Redesigning a minibinder for a Methanospirillum ACT domain protein

The target is an ACT domain protein from Methanospirillum, annotated as a regulator of amino acid metabolism.

Target sequence: MWSAILSGFSDSPSQGRVVRFLLENGFGVNEEGRICCNSIPIASTQIGQRVGVDRRVVDTTAKRILDSQYRDIFLSMRATPDVTLIADKLSLSVITILPDDATRTGIVDACIHVLSSHGIGIRQLFVTDPHLSEDPRLVIITESVIPAQVIEDLRALPVVRRLIL

Starting binder: GSRRRRARKAFLEAIVEVLEAFRRLSDKSADDAFAAVHDLLKKLEKVADDGDVTSDGDGDFSFVYDDVVYDFSFSRDSNGNAVLTITIFNR

All structures and binding changes here come from a model's predictions of each variant's interface, not from measurement.

What happens when the starting binder's arginine 23 is changed to lysine and threonine 87 to glutamate?

Prediction: The modelled interface is about as good as before, so the starting design remains the running best. Arg23, on the binder's first helix, forms a salt bridge with the target's Asp88, which the shorter lysine only grazes. On the binder's third strand, Glu87 keeps threonine's contacts with the target's Arg162 and Ile164 and adds a salt bridge to Arg162. The loss and the gain may cancel.

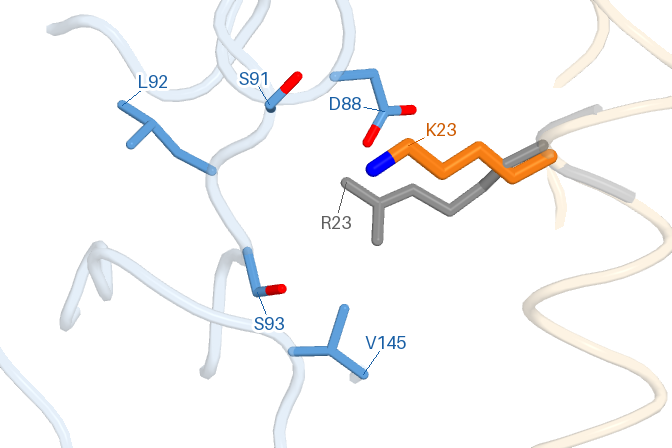
Arginine 23 to lysine near the target's Asp88, Ser91 and Leu92, with the old side chain gray, the new one orange and target residues blue. In every panel, a dashed line is a polar contact in that particular model; the text goes by what most predictions agree on, which may be fewer bonds.

How does the binder fare with leucine 12 to tryptophan and valine 16 to methionine?

Prediction: This mutant is expected to be a weaker binder. Both positions lie on the first helix, facing the target's helical Ala148. Trp12 reaches the target's Ile151 but gives up leucine's contact with Glu152, while Met16 touches Ala148 as valine did. The binder's Thr87 also loses contact with the target's Arg162. The larger pair may fit poorly between the helices.

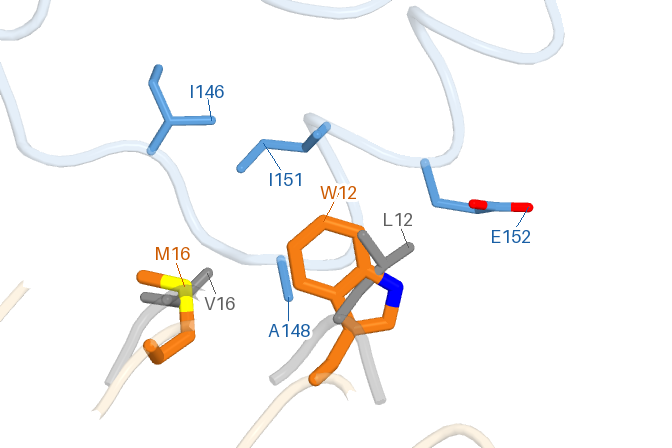
Leucine 12 to tryptophan and valine 16 to methionine, with the target's Ala148, Ile151 and Glu152.

What about leucine 12 to phenylalanine, together with glutamate 20 to lysine?

Prediction: The modelled interface deteriorates. Phe12 keeps the target's Ala148 and Glu152 and adds Ile151, while binder residue 20, further along the helix, only brushes the target's Val145 with either charge. These contacts do not explain the decline. Both mutants with a ring at position 12 suffer, hinting that leucine's shape fits better, though each carries a second mutation.

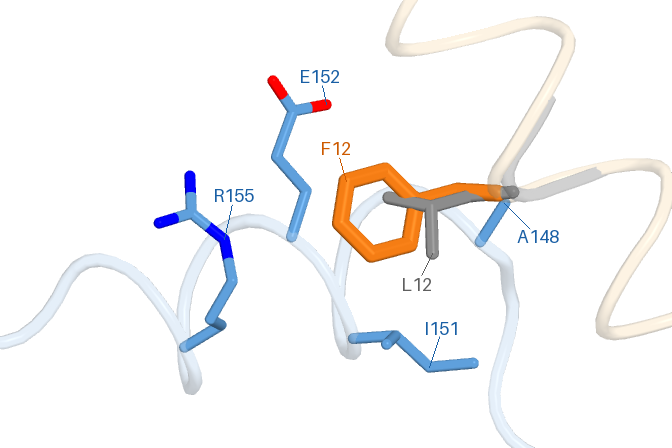
Leucine 12 to phenylalanine among the target's Ala148, Ile151, Glu152 and Arg155.

Suppose valine 68 to isoleucine is paired with threonine 87 to glutamate. What follows?

Prediction: The modelled interface improves, and this mutant becomes the running best. Ile68, on the binder's second strand, rests against the target's Arg155 as valine did, with an extra carbon to offer. Glu87 again bridges to the target's Arg162, this time with the binder's Arg23 intact. The added charge pair is a plausible cause, but isoleucine may contribute too.

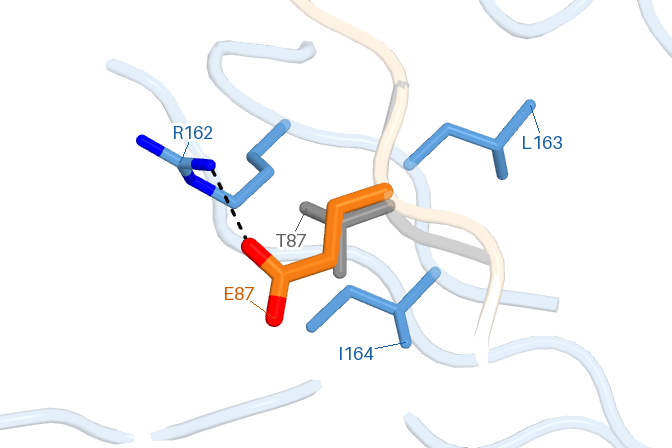
Threonine 87 to glutamate beside the target's Arg162, Leu163 and Ile164.

What is the effect of adding aspartate 52 to glutamate and isoleucine 86 to valine?

Prediction: A stronger binder is expected, and both mutations join the running best. Binder residue 52 lies in a loop with no lasting target contact in either form. Val86, on the third strand, keeps the backbone hydrogen bond to the target's Leu165. Elsewhere, the binder's Leu12 gains the target's Ile151 and Ile88 trades side-chain contact with Leu163 for Leu165, while Val16 slips off Ala148. The benefit may come indirectly from this repacking.

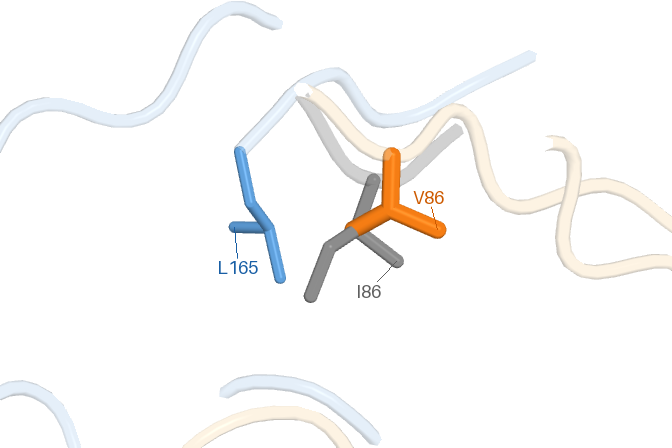
Isoleucine 86 to valine next to the target's Leu165.

How do valine 86 to alanine and phenylalanine 89 to leucine affect the running best?

Prediction: Together they are expected to hurt. Ala86 retains the backbone bond to the target's Leu165, and Leu89, on the same strand, still lies against the target's Arg162. The binder's Asn90 even gains hydrogen bonds to the target's backbone at Arg155, Val160 and Arg161. Contacts alone give no explanation, but alanine favors strands less than valine does, and leucine lacks a flat ring to lay against arginine.

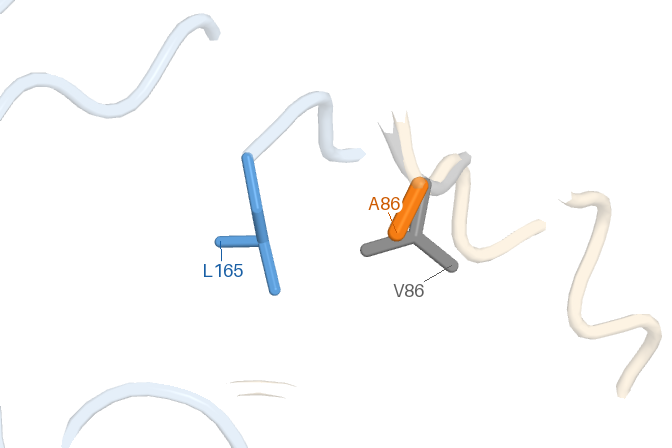
Valine 86 to alanine next to the target's Leu165.

What comes of alanine 7 to arginine with glutamate 13 to alanine?

Prediction: The modelled interface holds roughly steady, and neither mutation is kept. On the binder's first helix, residue 7 makes no consistent target contact before or after. Glu13 leans on the target's Ala148, which the shorter alanine scarcely reaches, so that contact appears to matter little.

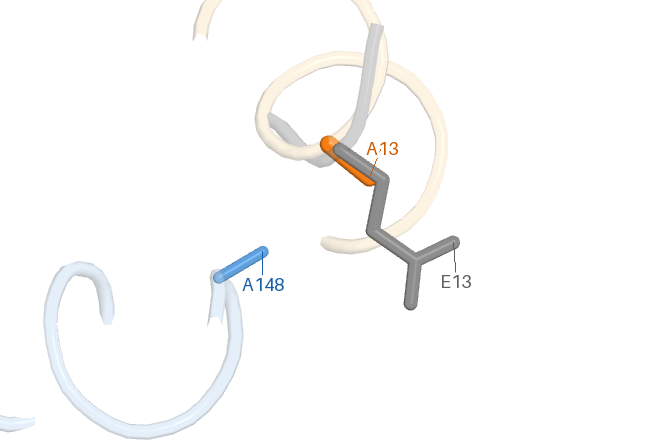
Glutamate 13 to alanine near the target's Ala148.

What if alanine 14 is changed to glycine and phenylalanine 89 to arginine?

Prediction: The result is expected to be a weaker binder. Arg89 still touches the target's Arg162 but sets positive charge against positive charge. Binder residue 14 stays clear of the target, although glycine tends to destabilize helices. Either could be costly. Packing also shifts: the binder's Ile88 trades the target's Leu165 for Leu163, Val16 meets Ala148 and Glu20 meets Val145.

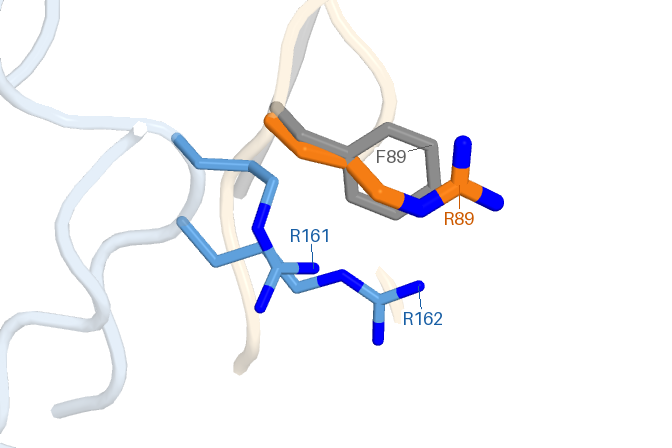
Phenylalanine 89 to arginine beside the target's Arg161 and Arg162.

How does the design respond to glutamate 87 to threonine plus phenylalanine 89 to tyrosine?

Prediction: The modelled interface deteriorates. Thr87 still touches the target's Arg162 and Ile164, but the salt bridge is gone. Tyr89 lies against Arg162 much as phenylalanine did. The binder's Leu12 also loses the target's Ile151, while Ile88 picks up Leu163. The missing charge pair seems the likelier cause, since position 89 keeps its ring.

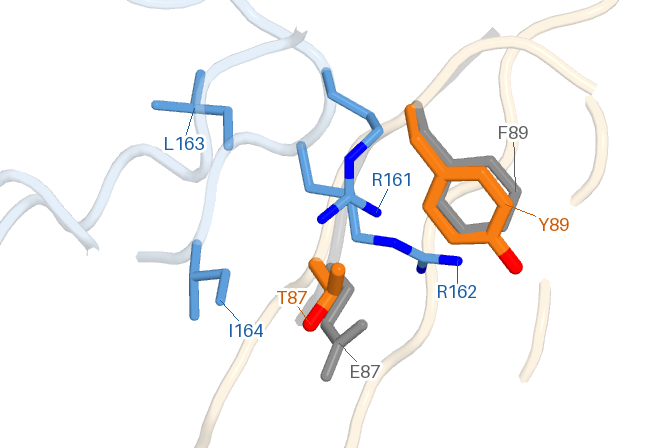
Glutamate 87 to threonine and phenylalanine 89 to tyrosine along the target's Arg161 to Ile164.

What do threonine 85 to phenylalanine and phenylalanine 89 to arginine do together?

Prediction: They are expected to hurt badly. Arg89 again brings like charge up to the target's Arg162. On the same binder strand, Phe85 only skims the target's Ile164 and Leu165, as threonine did, so its bulk adds little packing. The binder's Glu20 gains contact with the target's Val145. Repulsion fits both Arg89 mutants, but the contacts do not show why this one falls further.

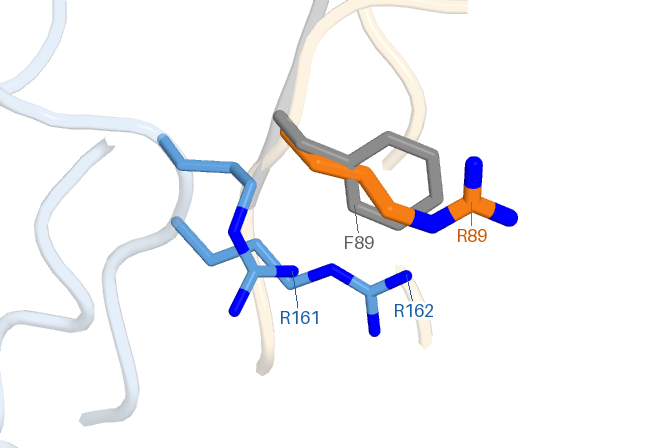
Phenylalanine 89 to arginine, shown with the target's Arg161 and Arg162.

What is the outcome of valine 86 to lysine and isoleucine 88 to valine?

Prediction: A far weaker binder is expected, and the model cannot place it reliably on the target. In the running best, these residues pair through their backbones with the target's Leu165 and Leu163, and Ile88 nestles against Arg155 and Leu165. Adding a charge near this hydrophobic patch while shortening isoleucine may undermine the strand pairing, but the new contacts are unknown.

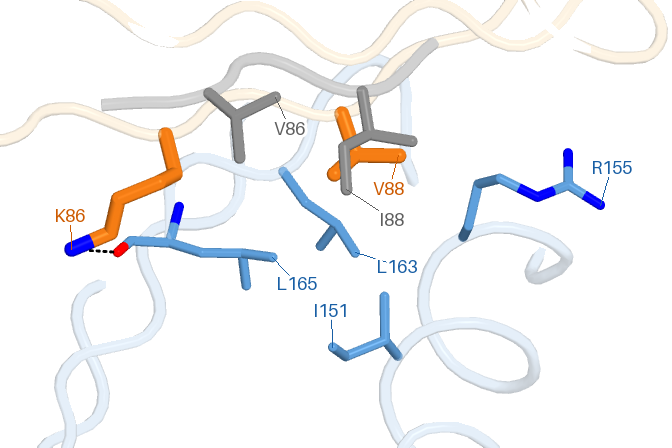
Valine 86 to lysine and isoleucine 88 to valine, with the target's Ile151, Arg155, Leu163 and Leu165.

How does the binder fare with valine 18 to isoleucine and lysine 28 to methionine?

Prediction: The modelled interface deteriorates. Neither position on the first helix touches the target consistently, before or after. Yet the binder's Leu12, Glu13 and Ile88 lose the target's Ile151, Ala148 and Leu165, respectively, while Glu20 gains Val145. The mutations may act indirectly, by changing how the helix sits within the binder.

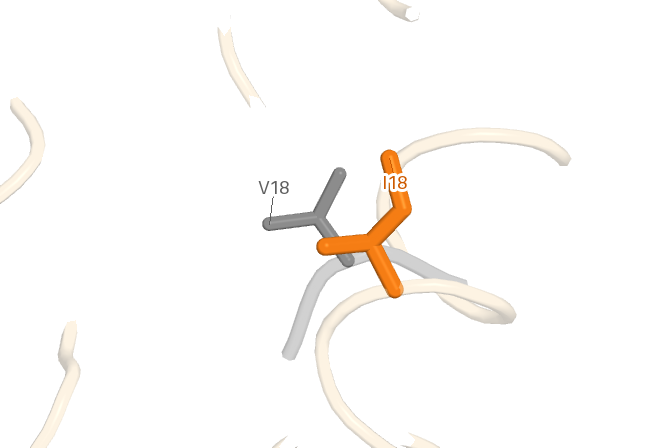
Valine 18 to isoleucine, with no target residue close enough to be drawn.

What happens with lysine 9 to isoleucine and valine 16 to leucine?

Prediction: This pair is expected to help, and the mutant becomes the running best. Both positions, on the binder's first helix, previously made only glancing contact. Ile9 now settles against the target's Ala148, Gln149 and Glu152, and Leu16 reaches Ala148 and Ile151. Medium-sized aliphatic side chains seem to fill the space along the target's helix well, though their separate contributions are unknown.

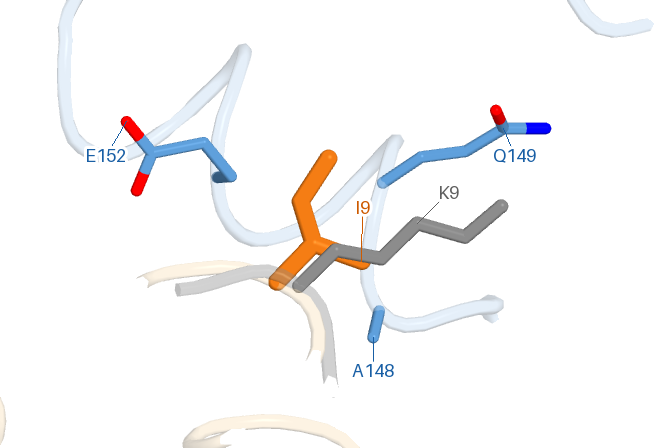
Lysine 9 to isoleucine by the target's Ala148, Gln149 and Glu152.

What about alanine 30 to arginine with phenylalanine 89 to tyrosine?

Prediction: The modelled interface is essentially unchanged, and the running best stands. Residue 30, on the binder's second helix, has no stable target contact either way. Tyr89 preserves the ring's contact with the target's Arg162. This apparent tolerance supports the inference that the earlier tyrosine mutant suffered mainly from losing Glu87.

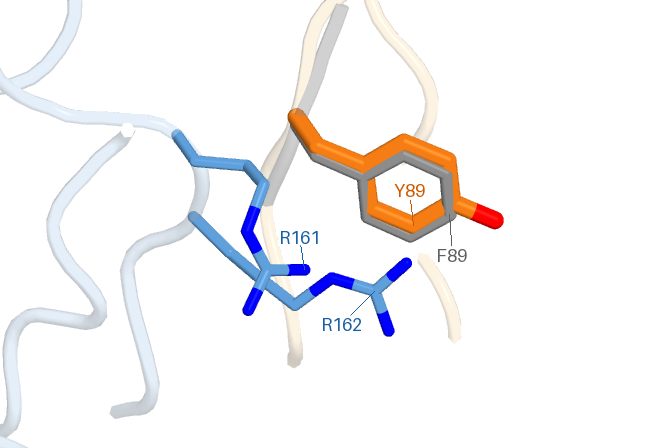
Phenylalanine 89 to tyrosine beside the target's Arg161 and Arg162.

What follows from isoleucine 88 to histidine and phenylalanine 89 to glutamate?

Prediction: The mutant is expected to be a weaker binder, and it docks differently. His88 loses isoleucine's contacts with the target's Arg155, Leu163 and Leu165, merely grazing Arg161. Glu89 finds no steady partner, despite its charge being opposite to that of the target's Arg162. The binder's Leu84 replaces Val86 in pairing with the target's Leu165, and Arg23 leaves Asp88 for the backbone of Leu165. The strand seems to slip without its hydrophobic anchors.

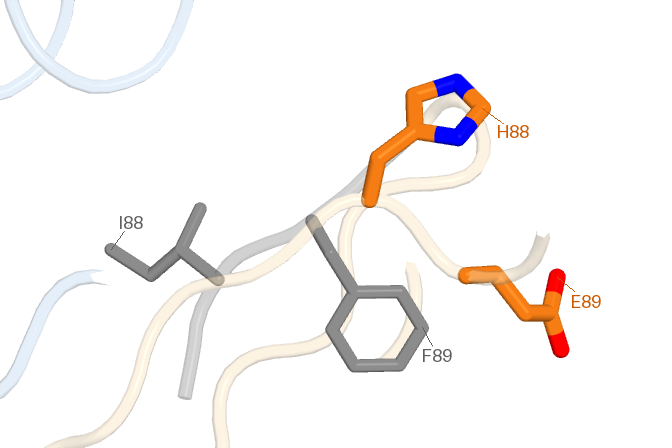
Isoleucine 88 to histidine and phenylalanine 89 to glutamate, with the old binder laid onto the new pose and no target residue close enough to be drawn.

The best design overall carries six mutations: lysine 9 to isoleucine, valine 16 to leucine, aspartate 52 to glutamate, valine 68 to isoleucine, isoleucine 86 to valine and threonine 87 to glutamate. It is expected to be a far stronger binder than the start, and its interface is predicted with confidence.

Final binder: GSRRRRARIAFLEAILEVLEAFRRLSDKSADDAFAAVHDLLKKLEKVADDGEVTSDGDGDFSFVYDDIVYDFSFSRDSNGNAVLTVEIFNR

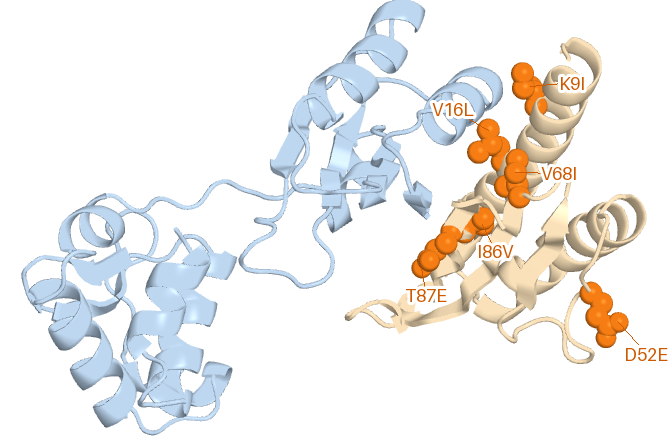
The final complex, with the target pale blue, the binder pale orange and side chains that differ from the start as orange spheres.

What does this target want from a binder? The predictions favor a strand paired with the target's last strand: valine at binder position 86 bonded to the backbone of Leu165, isoleucine at 88 anchoring against Arg155 and Leu165, and glutamate at 87 and an aromatic ring at 89 meeting Arg162. They also favor aliphatic side chains at binder positions 9, 12 and 16 against the target's helix around Ala148 and Ile151. Around these, the binder's Leu19 covers the target's Leu165, Ile68 and Asn90 meet Arg155, and Arg5, Arg8 and Arg23 form salt bridges with Asp153, Glu152 and Asp88, respectively.

Because mutations came in pairs, the warnings are inferences. The predictions disfavor rings at binder position 12, alanine or lysine at 86, valine or histidine at 88, and nonaromatic residues at 89, especially a positive charge facing the target's Arg162.